The target is a type II toxin-antitoxin system RelE/ParE family toxin from Sphingomonadales.

Target sequence: MASVIWRQEALDELDAIIVYIKGFDPSAAVKTGGRLIALGQSLVDFPRRGRPMGDGLRELTSVPPYIIRYHVVDEAVHILSVRHGARLLD

Starting nanobody, numbered sequentially along the chain: EVQLVESGGGLVQPGGSLTLSCAASGFISDFLLSAWYRQAPGKKRELVAFISSSGDTWYMDSVKGRFTISRDNAKNSVYLQMNSLRAEDTAVYYCAALSRKLRRFSWGQGTLVTVSS

Modelled complex:
């Protein structure tokens, strides 16, 4: 069973996403935030389920429009970022 | 280290009520999210409800209106009030929290809830 460790930057980005959505739809913010956390945590059972991106990176895309990027090092999953798909373009 | 200990599970008849409790060793107010999950035999563990650090709550559709998640920062505890229980609510219920300090989920040992006549 892999450990799942969230990089601080990823937690900060998750918080920012929740705050942003909350300004339009507080119920959706809580739901989306919870779904993103649960998605990242699912990697404990299947650490390599995410789509390979090159350079050891993988991504999870099942809570659109948000993308979780992570890598696996020594039986640990490190969640590196949580971003809107459009913002990954720079 | 964060330790989470569930209690309050048991056997209850359909339509009955139970209150699950989760005592934490860390400051629960510092968690990004506190949650209850459940796992029925032969099924995947599923998220039942969560409460964010700001107090916002979410419930899965099948428990909405019947279950209430809450927290008491003074007692460092999270609760799940379960009303109008149904047979399909039978599962092992797990307390979980995403700790900002540890940057990972901590899990309790689980408490069994059986809804049967």
């Amino acid at each position: 069973m892999a450990s799942v460790i969230w990089r601080q930057e990823a937690l900060d980005e998750l918080d920012a996403i929740i705050v942003y959505i909350k300004g339009f739809d507080p119920s959706a913010a809580v739901k989306t935030g919870g779904r993103l956390i649960a998605l990242g945590q699912s990697l404990v059972d299947f650490p390599r389920r995410g789509r390979p991106m090159g350079d050891g990176l993988r991504e999870l895309t099942s809570v659109p429009p948000y993308i979780i990027r992570y890598h696996v090092v020594d039986e640990a999953v490190h969640i590196l970022s949580v971003r809107h798909g459009a913002r990954l373009l720079d | 280290e964060v330790q989470l200990v569930e209690s309050g599970g048991g056997l209850v008849q359909p339509g009955g009520s139970l209150t699950l409790s989760c005592a934490a060793s860390g400051f629960i107010s510092d968690f990004l999210l506190s949650a209850w999950y459940r796992q029925a035999p032969g099924k995947k563990r599923e998220l039942v409800a969560f409460i964010s650090s700001s107090g916002d709550t979410w419930y899965m559709d099948s428990v909405k209106g019947r279950f209430t998640i809450s927290r008491d920062n003074a007692k460092n505890s999270v609760y799940l009030q379960m009303n109008s229980l149904r047979a399909e609510d039978t599962a092992v219920y797990y307390c979980a929290a995403l700790s900002r300090k540890l940057r990972r989920f901590s899990w309790g040992q689980g408490t069994l809830v059986t809804v049967s006549s």

Every structure and outcome here comes from a prediction model and its scoring of the interface, with nothing measured in the lab.

What happens when the binder takes two conservative replacements, L33I in CDR1 and W58Y in CDR2? The mutant is about level with the start by the score. The model cannot place either one reliably on the target, so there are no contacts to compare, and the starting design remains the incumbent, the best so far.

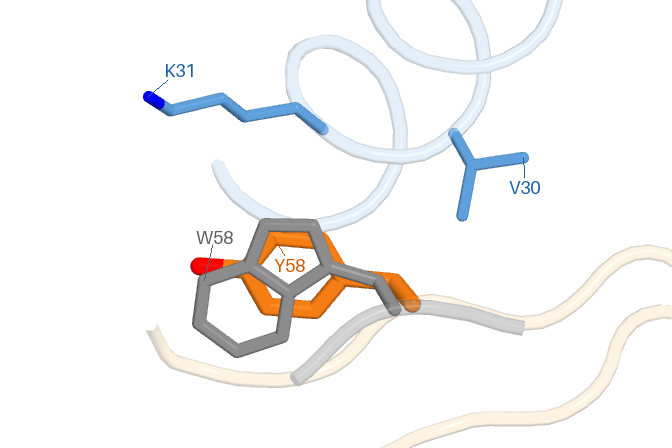
W58Y near target V30 and K31, with the old side chain in gray, the new one in orange and target residues in blue. In every panel, a dashed line is a polar contact in that particular model; a bond that most other predictions lack is treated as absent in the text.

What does L32F do in CDR1? It makes a far better predicted binder, which becomes the incumbent. A defined pose appears, with binder F32 lying against L11, L14, D15, I18 and I37 on the target's helices. This patch is mostly hydrophobic, and a broad aromatic ring probably covers it more fully than leucine can.

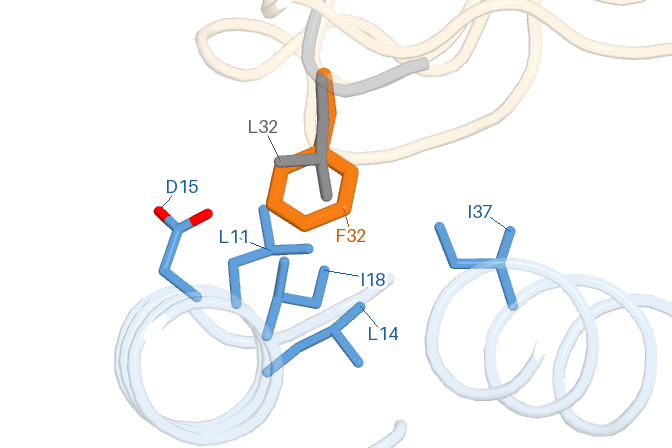
L32F beside target L11, L14, D15, I18 and I37.

How do T57I in CDR2 and R103Q in CDR3 fare together? The mutant is superior by the score, and both replacements carry forward. Binder position 57 only grazes target V30, before and after. Q103 keeps arginine's hydrogen bonds to the target W6 backbone and its packing with W6 and Q8, but gives up L11.

Binder L98 and R100 now reach target L11, and R100 adds a backbone hydrogen bond to Q8, while binder F32 leaves target I37 and binder W58 leaves target K31. The shorter glutamine may let CDR3 settle differently, though neither replacement can be credited alone.

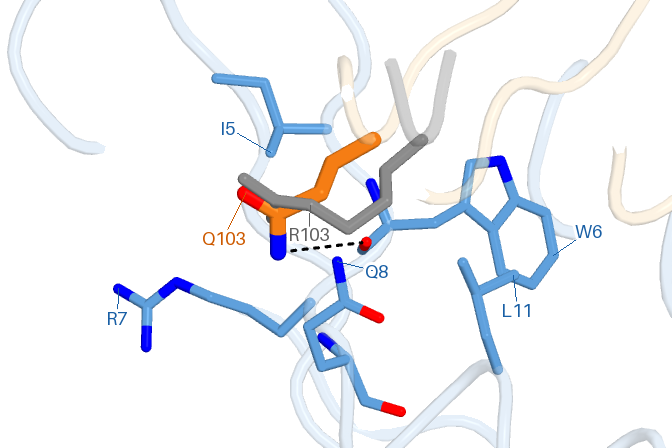
R103Q alongside target I5, W6, R7, Q8 and L11.

What comes of L33W in CDR1? The result is a poorer predicted binder, and leucine stays. Where leucine touches target I37, tryptophan also covers G33 and G34. Binder F32 regains target I37, but binder L98 loses target L11. The large ring may be nudging the rest of the interface out of its preferred fit.

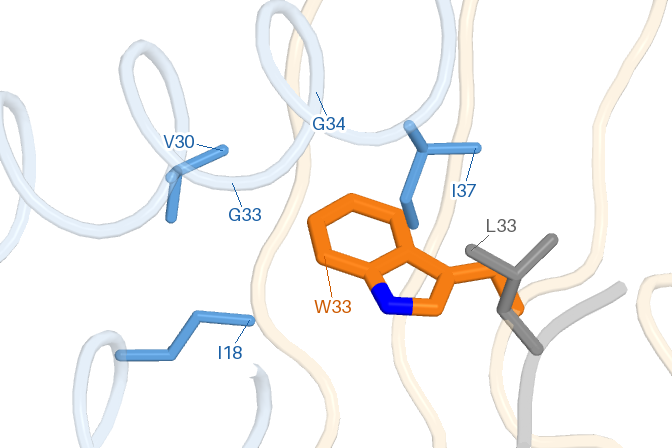
L33W with target I18, V30, G33, G34 and I37.

How does CDR1 respond to F32D? This mutant is far inferior by the score and is set aside. Phenylalanine rests on target L11, L14 and D15, whereas the aspartate version has no dependable pose. The likely cost is twofold: the leucines lose their hydrophobic cover, and a negative charge arrives beside the acidic D15.

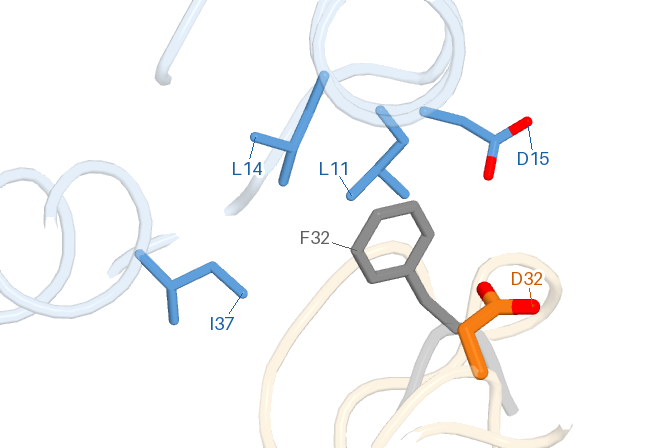
F32D near target L11, L14, D15 and I37.

What about pairing D30S with L33I, both in CDR1? Predicted binding is essentially unchanged, so the incumbent stays. Neither aspartate nor serine at binder position 30 holds a lasting contact with the target. Isoleucine meets target I37 just as leucine does, as one might expect from side chains so alike in size and character.

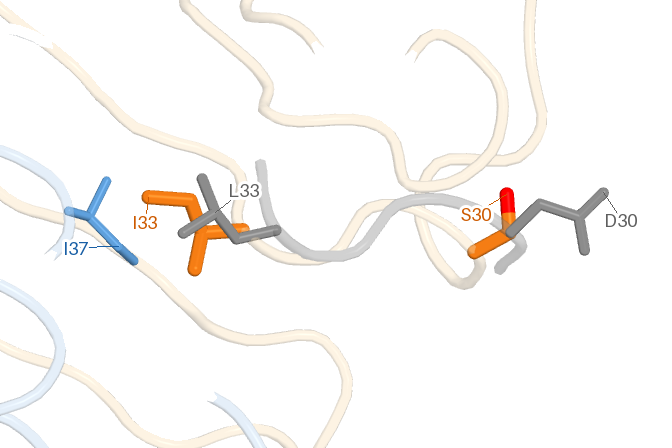
L33I and D30S, shown with target I37.

Where do S54D in CDR2 and Q103W in CDR3 lead? They give a far poorer predicted binder, and neither is kept. In the incumbent, S54 brushes target K22, while Q103 hydrogen-bonds to the target W6 backbone and lies against W6 and Q8. The mutant cannot be placed with confidence. Tryptophan may be too bulky for that strand edge, although the new aspartate could share the blame.

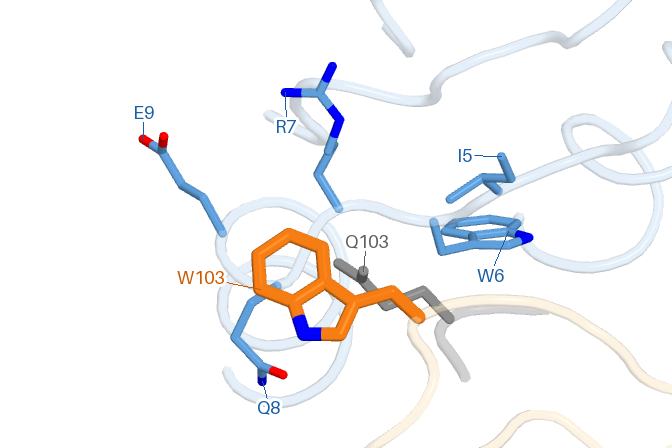
Q103W beside the target stretch from I5 to E9.

What is the effect of R100V with Q103S, both in CDR3? By the score the pair is far inferior, and it is dropped. Binder R100 ordinarily makes a salt bridge with target D12, a backbone hydrogen bond to Q8 and a packing contact with L11, while binder Q103 holds target W6. With both replaced, no clear pose emerges. Valine cannot form the salt bridge and serine has less reach than glutamine, so either could contribute.

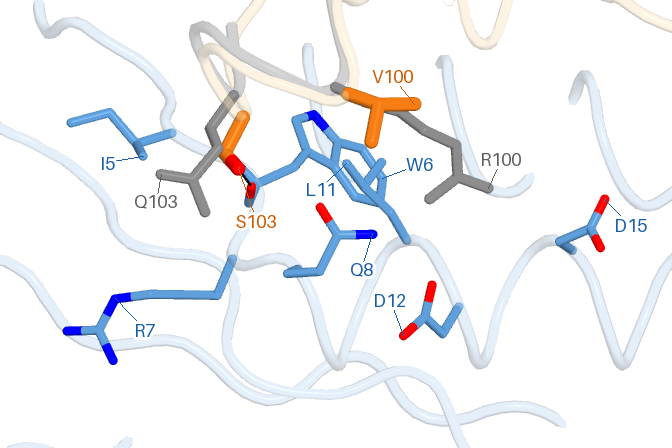
Q103S and R100V with target residues including W6, Q8, L11 and D12.

How do L33V in CDR1 and Q103E in CDR3 compare with the incumbent? They come out about even by the score and are not adopted. Valine still reaches target I37. Glutamate keeps the backbone-to-backbone bond with target W6, trading the other W6 contacts for hydrogen bonds to Q8, and binder W58 picks up target K31. These gains and losses may roughly cancel.

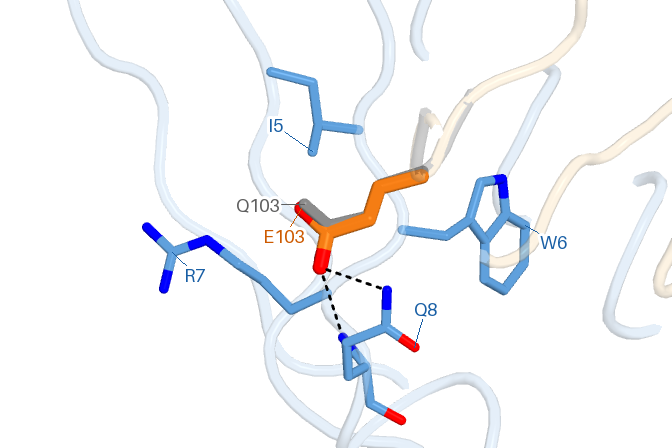
Q103E next to target I5, W6, R7 and Q8.

What follows from F32L in CDR1 together with Q103G in CDR3? The mutant is a poorer predicted binder, so the incumbent holds. Leucine only skims target L11, L14 and D15, where phenylalanine sits snugly. Glycine retains just the main-chain bond to target W6, which needs no side chain. Binder R100 gains a salt bridge with target D15, but binder L98 loses target W6 and L11. Thinner packing from both loops is a plausible cause.

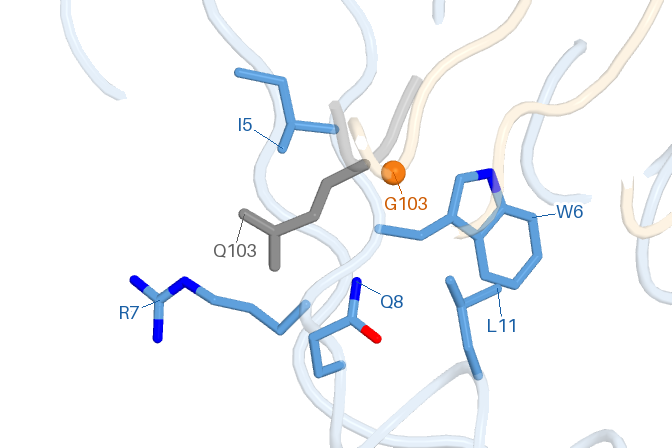
Q103G with target I5, W6, R7, Q8 and L11.

What do L33I and W58Y do now that the binder carries F32, I57 and Q103? This time they yield a better predicted binder, and both join the incumbent. I33 preserves the contact with target I37, and Y58 lies against target V30 and K31, where tryptophan reaches only V30. The visible change is at position 58, but the replacements are not tested separately. The same pair makes no difference in the starting design, which suggests that it helps only once a pose is established.

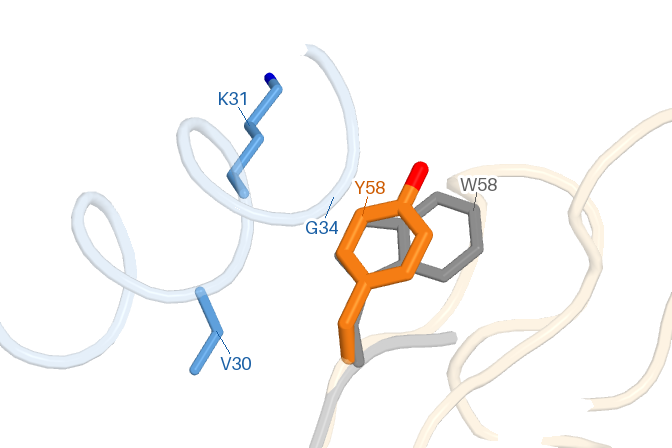
W58Y beside target V30, K31 and G34.

How does L98M play out in CDR3? It is far inferior by the score, and leucine is retained. Both side chains touch target W6 and L11, and the mutant even adds a contact between binder R104 and target I5. The contacts do not explain the drop.

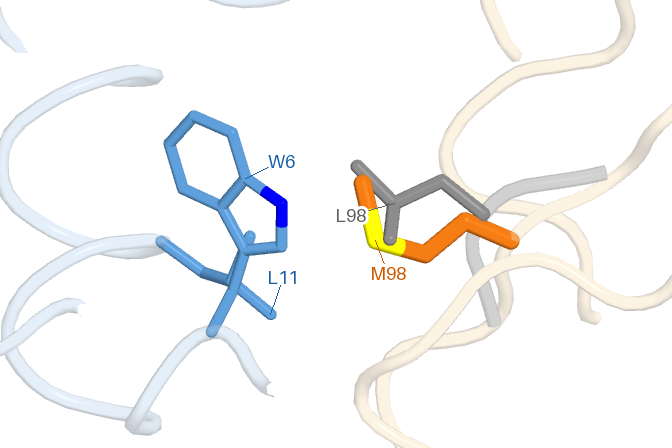
L98M with target W6 and L11.

What does D30S do on its own in CDR1? The mutant is superior by the score and takes over as incumbent. Neither residue engages the target consistently, so the contacts offer no reason. Since D30S with L33I leaves an earlier incumbent's standing unchanged, the benefit may depend on the surrounding sequence.

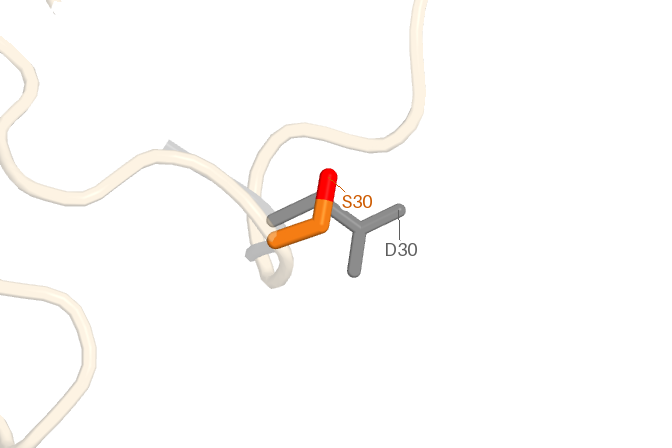
D30S on the binder, with no target residue close enough to be drawn.

What if I33Q in CDR1 is combined with L98W in CDR3? The outcome is a far poorer predicted binder, which is discarded. The incumbent sets I33 against target I37 and L98 against target W6, while the mutant has no trustworthy placement. A polar amide at one hydrophobic contact and a much larger ring at the other could each upset the fit.

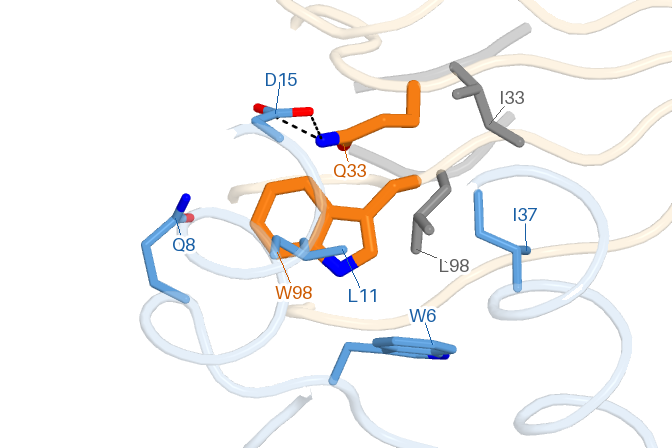
L98W and I33Q with target W6, Q8, L11, D15 and I37.

How does CDR2 take Y58I? The score puts this mutant far below the incumbent, so tyrosine remains. Tyrosine spans target V30, K31 and G34, whereas isoleucine meets K22 and V30. Binder F50 also comes away from target G33 and I37, and binder D56 loses its packing with target K22. A flat ring at position 58 seems to help seat the whole loop along the helix.

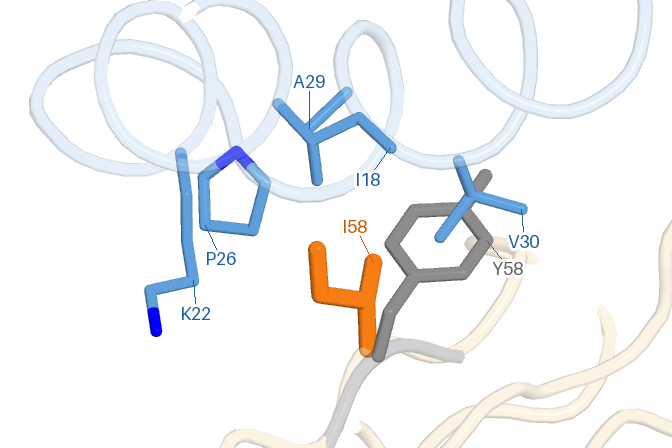
Y58I with target I18, K22, P26, A29 and V30, the old binder laid onto the new pose.

What becomes of the design with R100F and R104L in CDR3? It turns into a far poorer predicted binder with an uncertain pose, and both arginines stay. Binder R104 only brushes target V4, while binder R100 engages target Q8, L11 and D12. Losing the D12 salt bridge is the more obvious suspect, but the mutant removes two positive charges at once and cannot tell them apart.

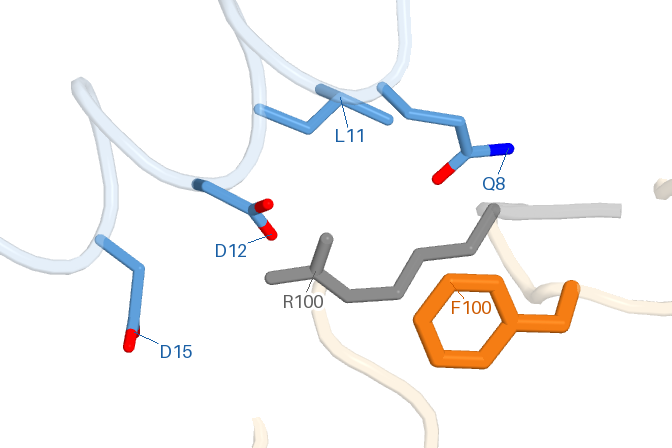
R100F with target Q8, L11, D12 and D15, the mutant laid onto the earlier design's pose.

What does F105S bring to CDR3? The mutant is far inferior by the score and is not kept. Phenylalanine leans on target I37 and Q41, while serine hydrogen-bonds to W6 and Q41. Binder Y37 gains contacts with target G34 and A38, and binder F50 swaps target I37 for V30. Packing is also lost between binder F32 and target L11, and between binder D56 and target K22. The new hydrogen bonds apparently cannot make up for the missing ring and the rearrangement around it.

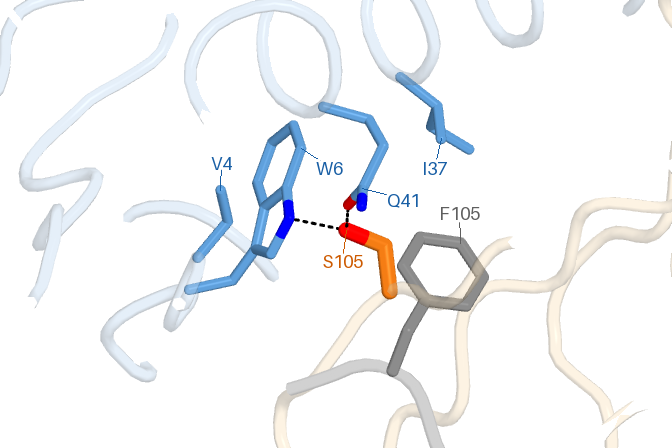
F105S near target V4, W6, I37 and Q41.

How does I33N in CDR1 fare alongside R104I in CDR3? Together they make a far poorer predicted binder, and the incumbent stands. Its I33 contact with target I37 and light R104 contact with target V4 give way to a complex the model cannot settle. Both mutants with a polar residue at position 33 fare badly, but so do both that replace R104, so the cause remains open.

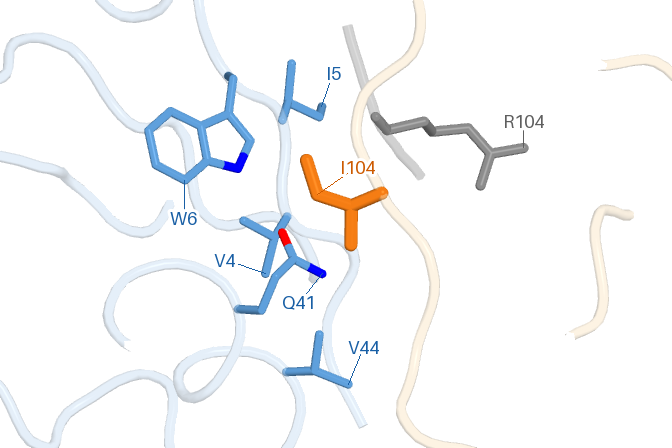
R104I with target V4, I5, W6, Q41 and V44.

The best design overall carries D30S, L32F, L33I, T57I, W58Y and R103Q. It is a far better predicted binder than the start, with a confidently modelled interface.

Final sequence: EVQLVESGGGLVQPGGSLTLSCAASGFISSFFISAWYRQAPGKKRELVAFISSSGDIYYMDSVKGRFTISRDNAKNSVYLQMNSLRAEDTAVYYCAALSRKLQRFSWGQGTLVTVSS

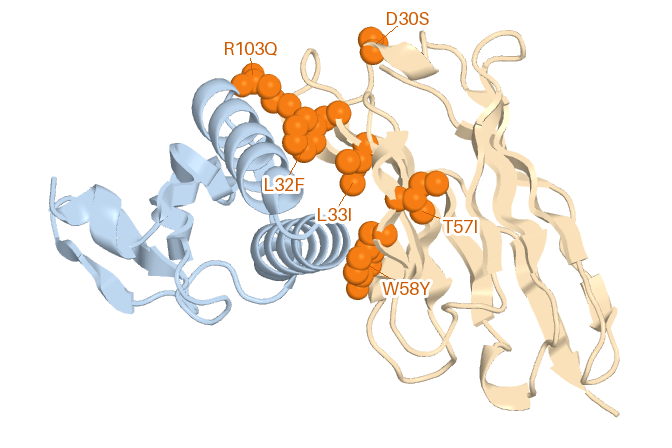
The whole final complex, with the target in pale blue, the binder in pale orange and the side chains that differ from the start as orange spheres.

For this target, the predictions favor well-fitted hydrophobic cover on the helices, led by three aromatic binder residues: F32 on target L11, L14 and D15, Y58 on target V30, K31 and G34, and F105 on target I37 and Q41. Binder position 33 suits a modest aliphatic side chain against target I37, and position 98 prefers leucine against target W6. Further modelled support comes from untested binder positions: L47 and F50 around target G34, K44 on target F46, and D56 in a salt bridge with target K22.

Around that core, the predictions favor polar partners. Binder R100 pairs with target D12, and binder Q103 hydrogen-bonds to the target W6 backbone, with glutamate apparently tolerated there, though both positions are tested only in double mutants. Away from the interface, serine is preferred to aspartate at binder position 30 in the final setting.

The predictions argue against trading the three aromatic residues for smaller side chains, and against tryptophan at binder position 33 or methionine at 98. Less certainly, because these replacements come in pairs, they also disfavor polar residues at 33, tryptophan at 98 or 103, and hydrophobic substitutes for the arginines at 100 and 104.